Designing a minibinder against a pyridoxamine 5'-phosphate oxidase N-terminal domain-containing protein from Pseudonocardiaceae

Target sequence: MGLSEATGRAIEILRANRYTALATQDAGGPWVAVVGHIAMAPDKLYFVSRHVSRHGTAVRAEPRVAGVIYDSTVELDKADGIQFAGLCRETEANDALLRRFLDRAADQLADSVEEELAAFHANDEFRLYEITVTTAYVLDQQAWAEEGIDSREDVDVATLFAAVESDFAA

Starting minibinder: MTEYGLRYHLFKALRKVKKIAKESGSPIQMFAYKIAKQAVKKNPKEESLEAVKKFLDSGDYSEDSFVALAEEVAENAAQ

A model of the two together, with the target as the first chain:
Amino acid sequence: MGLSEATGRAIEILRANRYTALATQDAGGPWVAVVGHIAMAPDKLYFVSRHVSRHGTAVRAEPRVAGVIYDSTVELDKADGIQFAGLCRETEANDALLRRFLDRAADQLADSVEEELAAFHANDEFRLYEITVTTAYVLDQQAWAEEGIDSREDVDVATLFAAVESDFAA
Amino acid sequence: MTEYGLRYHLFKALRKVKKIAKESGSPIQMFAYKIAKQAVKKNPKEESLEAVKKFLDSGDYSEDSFVALAEEVAENAAQ
Repeated sequence: MGLSEATGRAIEILRANRYTALATQDAGGPWVAVVGHIAMAPDKLYFVSRHVSRHGTAVRAEPRVAGVIYDSTVELDKADGIQFAGLCRETEANDALLRRFLDRAADQLADSVEEELAAFHANDEFRLYEITVTTAYVLDQQAWAEEGIDSREDVDVATLFAAVESDFAA
Repeated sequence: MTEYGLRYHLFKALRKVKKIAKESGSPIQMFAYKIAKQAVKKNPKEESLEAVKKFLDSGDYSEDSFVALAEEVAENAAQ
């Protein structure tokens, strides 16, 4: 089972970039917020936000979300990004899941997972959110470069997340 | 190892180093840890992960051992 070139590019983008620009919708219209994501196989992105945030409030009523993950610092001829759609929800209390999230955020943490877990619980404003990614795409770079056609290539979501999941095995 | 995986494992190992330094109460150990962390953040290397693991396995957590670790990790990051 071969890895498509598009899925390979998505893997590298997800490995290199920590933030999702997440689009939500409420009665005031579309809203975009930057969230720090942690990927978990087979199809999940997790992030922490305050439950009173506009995006946290919005997903309660409308769980359909979209997002993009990209490197804004690359030169134009290397520009690309994962565009995705999914369903976002506030997770129920689950210390095992929260510990896994905190463990994977290791390069961002100053303290032990247990200290961070205690801090999370001490501040009643934070919640863990789960995005189930249903579809994902990257830019069709050849069509853009050669024909000026702004089209996307499908990414195999399960393959993408499985590849990134393997980075935590060791 | 991918850079993504290397950062994950290296920072996970460095949390153990921080815990040792914090429990010792030694300002020298804590400073050495911070130098190592900054170097790893700038330029993670597999050699640094090996050095941190060897340090942790050694059981020798003297101030001299901490300084030696920080120097090795910083030297690795400079390459």

All structures here were computed, and every statement about binding is a prediction from a modeled interface rather than a measurement.

1. The first candidate made four mutations in helix 1 of the starting binder, the initial template: Y4A, Y8M, R15K and K18R. Y4 had rested against target R15, V164, D167 and F168, and Y8 against target D103, R104 and F168, with a hydrogen bond to D103. Binder R15 and K18 had formed salt bridges with target D103 and D111, respectively. The candidate was predicted to bind worse and could not be placed reliably. Removing two aromatic rings may have cost packing, but no mutation was isolated.

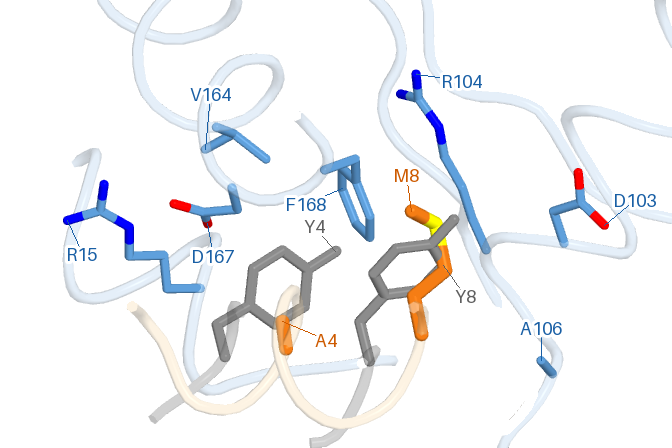
Y8M and Y4A near target R15, D103, D167 and F168, with old side chains in gray, new ones in orange and target residues in blue. In every panel, a dashed line is a polar contact in that particular model; a bond that most other predictions lack is treated as absent in the text.

2. Y4H and G5R changed the tyrosine beside target F168 and a glycine that had only grazed target D167. The pair was predicted to strengthen binding and entered the template. H4 kept contact with target R15, D167 and F168 and added a hydrogen bond to D167. R5 lay against D167 and hydrogen-bonded to the target backbone at S166, A169 and A170. Both side chains supplied donors to an acceptor-rich stretch, so either or both could have helped.

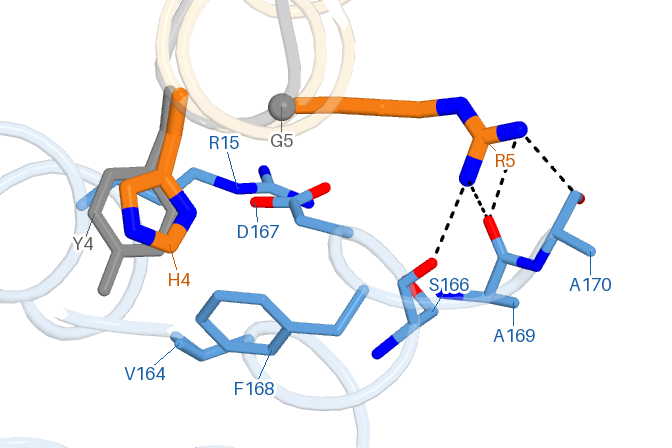
Y4H and G5R beside target R15 and S166 through A170.

3. Next came R5Y, K12I, R15E and K18T. Binder R5 had bonded to the target's C-terminal backbone, K12 had brushed target D103, and binder R15 and K18 had paired with target D103 and D111. The result was a large predicted loss, with no dependable binding mode. Removing four positive charges and adding a negative one probably suited this acidic surface poorly.

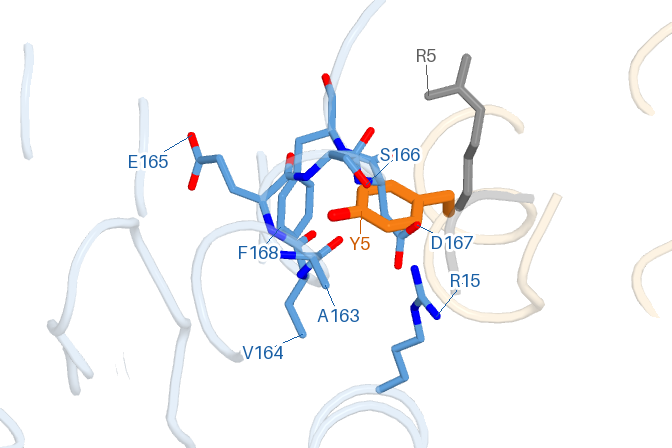
R5Y, overlaid on the template's pose, near target R15 and A163 through F168.

4. R5Y, Y8H, R15K and K18H replaced the same backbone-binding arginine, the tyrosine bonded to target D103, and the two salt-bridging residues. This set underperformed badly in silico, and its position on the target was uncertain. Lysine retains arginine's charge but has fewer donors, and histidine is short and mostly neutral, so several polar contacts may have suffered together.

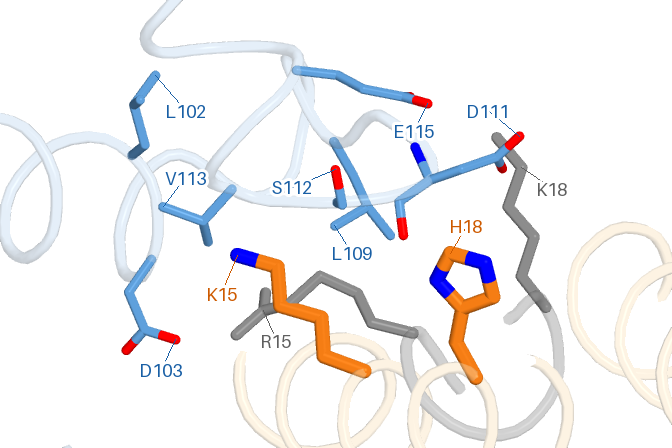
R15K and K18H near target D103, D111, V113 and E115.

5. R15F accompanied K18R. Besides pairing with target D103, binder R15 had touched target A106, D111 and V113, while K18 had paired with D111. The combination was computed to be strongly unfavorable and gave no trustworthy pose. Phenylalanine cannot form a salt bridge, making it a plausible cause, although K18R could also have contributed.

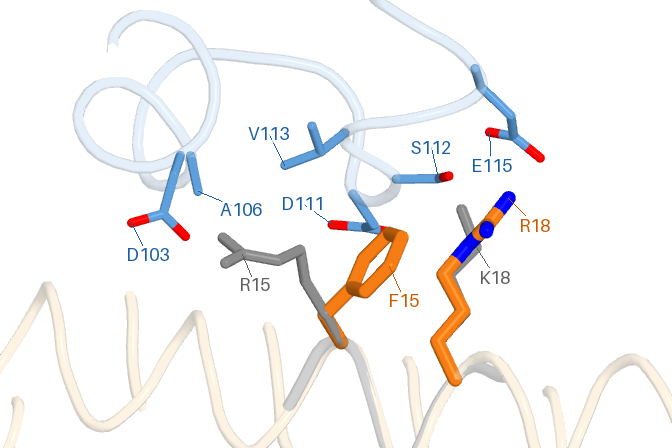
R15F and K18R, overlaid on the template's pose, near target D103, A106 and D111.

6. K34E reversed a charge in binder helix 2, at a position without lasting target contact. It produced a large predicted gain and joined the template. E34 made no lasting contact either, but binder R15 exchanged its salt bridge with target D103 for hydrogen bonds to the backbone of target L102, D103 and L109. The effect appeared indirect, and the contacts did not reveal how it arose.

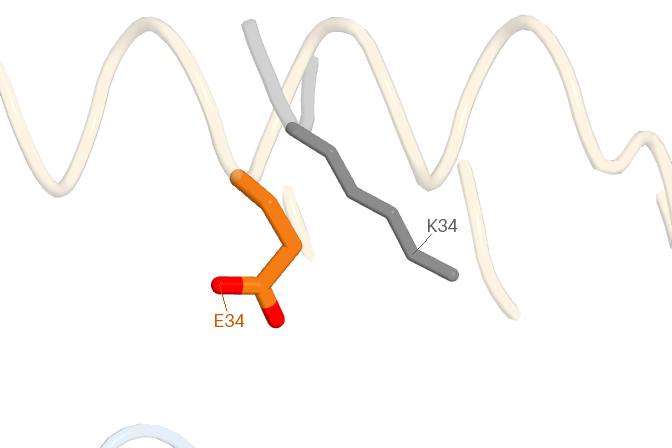
K34E, with no target residue close enough to draw.

7. H4F and R5Y altered the histidine bonded to target D167 and the arginine bonded to the backbone of target A169 and A170. The candidate was predicted to bind much worse, and no reliable complex emerged. Two aromatic replacements probably could not reproduce those hydrogen bonds.

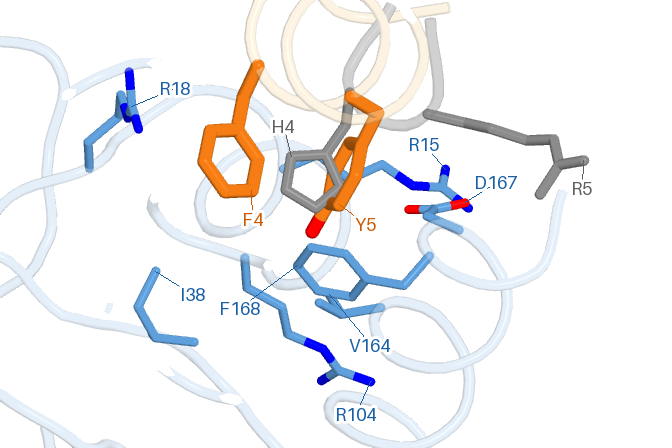
R5Y and H4F near target R15, V164, D167 and F168.

8. K53L replaced a lysine in binder helix 3 that had no consistent contact with the target. Predicted binding was essentially unchanged, and the template stayed as it was. L53 also lay outside the interface, which probably explained the tolerance.

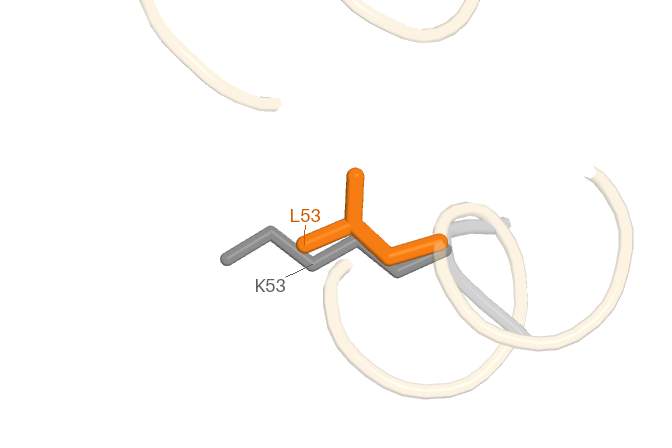
K53L, with no target residue within drawing range.

9. K41R exchanged one positive side chain for another in binder helix 2, where K41 had made no stable target contact. The mutation was predicted to weaken binding greatly. R41 gained a hydrogen bond to the backbone of target D107, while binder R15 lost its bond to the backbone of target D103. The new contact may have disturbed a more valuable one, though this hardly explained the size of the loss.

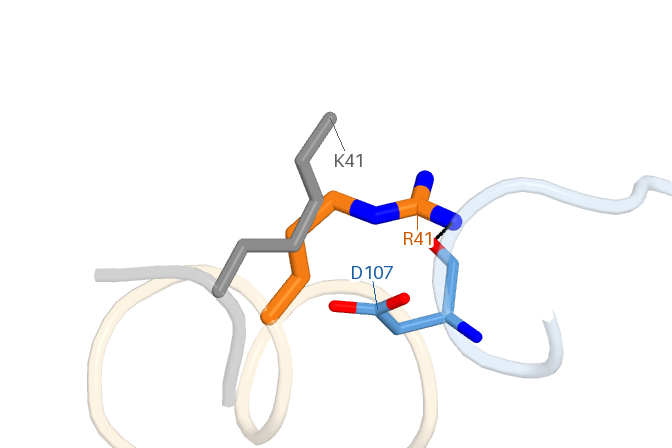
K41R beside target D107.

10. This candidate combined T2S, H4Y, R5A and F11R. Binder T2 and H4 had touched target R15 and hydrogen-bonded to target D167, R5 had held the C-terminal backbone, and F11 had covered target A106 and D107. A large predicted loss followed, with the pose unresolved. The set reversed the histidine mutation, shortened a backbone-binding side chain and put charge in place of a packing ring, any of which might have mattered.

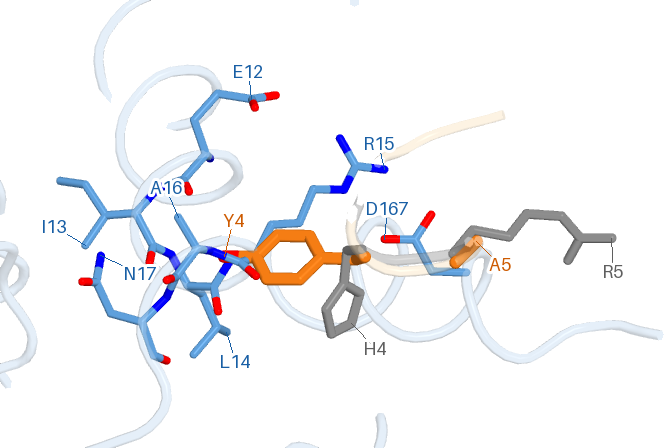
H4Y and R5A, overlaid on the template's pose, near target E12 through N17 and D167.

11. K54A shortened another helix 3 lysine that lacked persistent target contact. It performed about the same in silico and was not adopted. A54 likewise stayed clear of the target, suggesting that this charge contributed little to the interface.

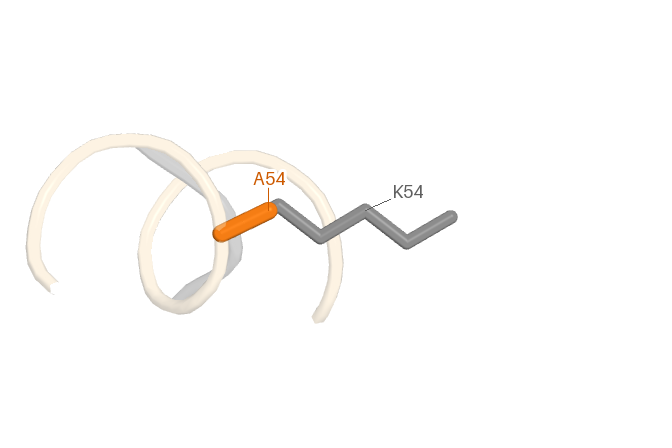
K54A, with no target residue near enough to show.

12. Q29K, K37Y, K53L and K54A changed four binder positions in helices 2 and 3, none in regular contact with the target. The candidate outperformed the template in silico, and all four mutations were carried forward. Only Y37 reached the target, settling against A110. A ring over that small nonpolar side chain was a plausible benefit, especially as K53L and K54A had each been neutral alone, but Q29K or a combined effect could not be excluded.

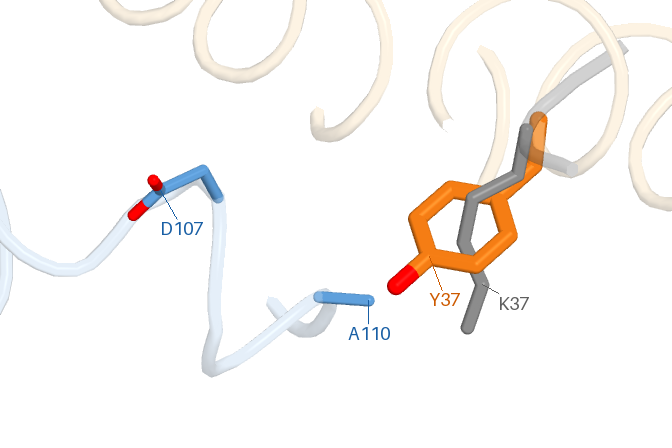
K37Y near target D107 and A110.

13. H4F was now tested alone, replacing the histidine that touched target R15, D167 and F168 and hydrogen-bonded to D167. It was computed to be highly unfavorable, leaving the binder without a convincing placement. Phenylalanine offers a ring but no side-chain donor. The starting tyrosine had also packed here without that bond, so histidine's compact, polar ring seemed to matter more than aromatic bulk.

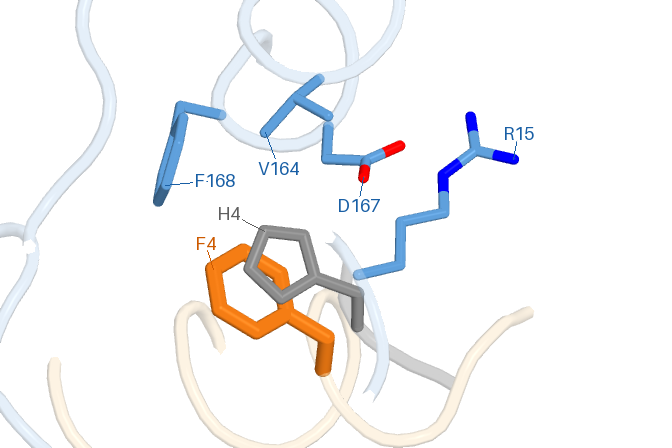
H4F among target R15, V164, D167 and F168.

14. R7I removed a binder arginine that sat near the like charge of target R18 but also formed a salt bridge with target D107. The variant was predicted to bind far worse, and its docking was uncertain. The salt bridge was probably worth more than any relief from repulsion.

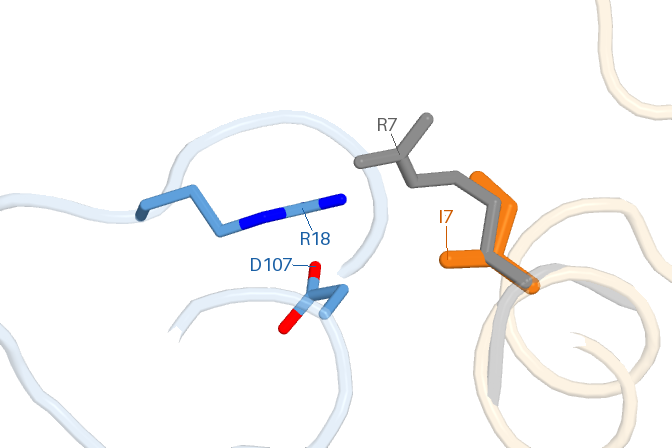
R7I, overlaid on the template's pose, near target R18 and D107.

15. R7E and K18R changed that same arginine and the lysine that touched target A110 and paired with target D111. Together they underperformed sharply in silico, without a credible pose. Glutamate might have attracted target R18, but it would also have repelled D107, consistent with a need for positive charge at binder position 7. The share due to K18R remained unknown.

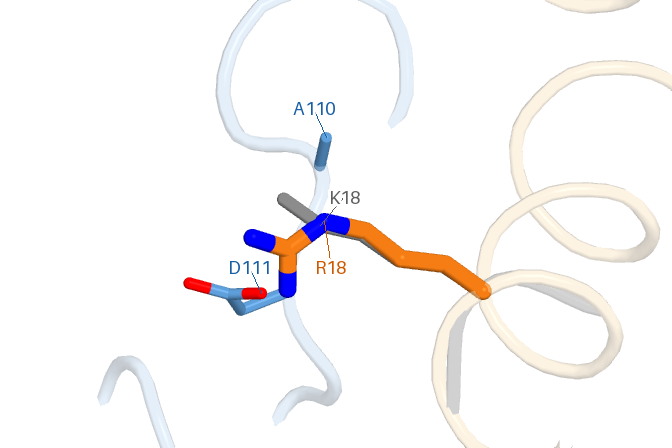
K18R, overlaid on the template's pose, near target A110 and D111.

16. R5M and K18Y replaced the arginine bonded to the backbone of target D167, A169 and A170 and the lysine paired with target D111. They were predicted to weaken binding severely, and no well-defined complex resulted. Methionine cannot donate side-chain hydrogen bonds and tyrosine carries no positive charge, so both ends of the interface may have loosened.

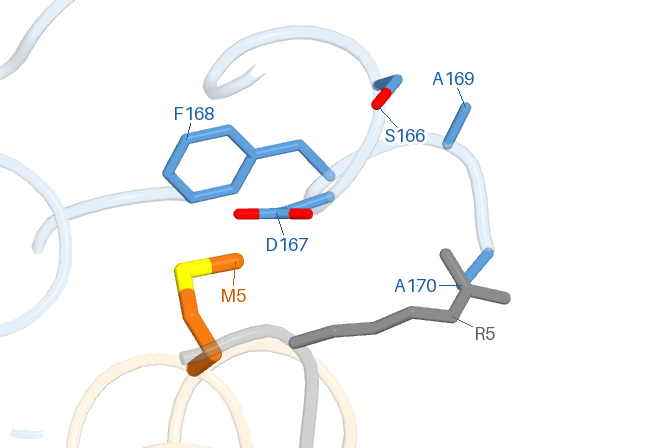
R5M beside target S166 through A170.

The best design was candidate 12, carrying Y4H, G5R, Q29K, K34E, K37Y, K53L and K54A. It was predicted to bind far better than the start, with a confidently modeled interface.

Final minibinder: MTEHRLRYHLFKALRKVKKIAKESGSPIKMFAYEIAYQAVKKNPKEESLEAVLAFLDSGDYSEDSFVALAEEVAENAAQ

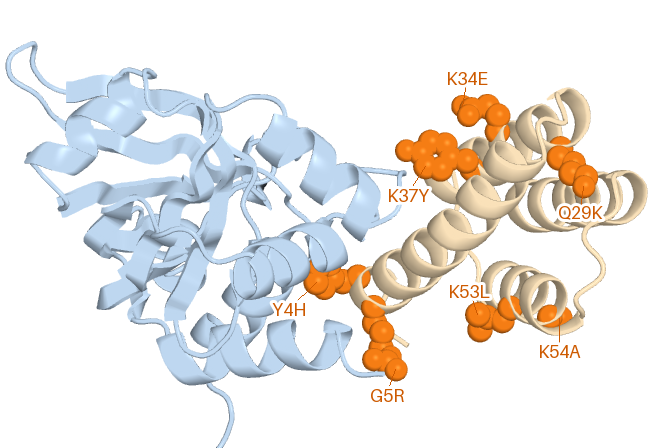
The final complex, with the target in pale blue, the binder in pale orange and side chains that differ from the start as orange spheres.

The predictions favored a binder whose first helix presented positive charges and hydrogen-bond donors to two target patches. At the target's C-terminus, binder T2 and H4 bonded to D167, while R5 and H9 held nearby backbone groups. Along target L102 to E115, binder R7 paired with D107, K12 with D103, K18 with D111, and K22 with D111 and E115, while binder R15 made several backbone hydrogen bonds. Aromatic binder residues supplied packing: Y8 against target R104 and F168, F11 against A106, and Y37 against A110. Glutamate was favored at binder position 34, apparently indirectly, whereas positions 53 and 54 tolerated change.

The clearest mutations to avoid, on these predictions, were H4F, R7I and K41R, each strongly unfavorable alone. Replacing binder R5, Y8, R15 or K18 also accompanied losses, but only in combinations, so the case for preserving each was less direct.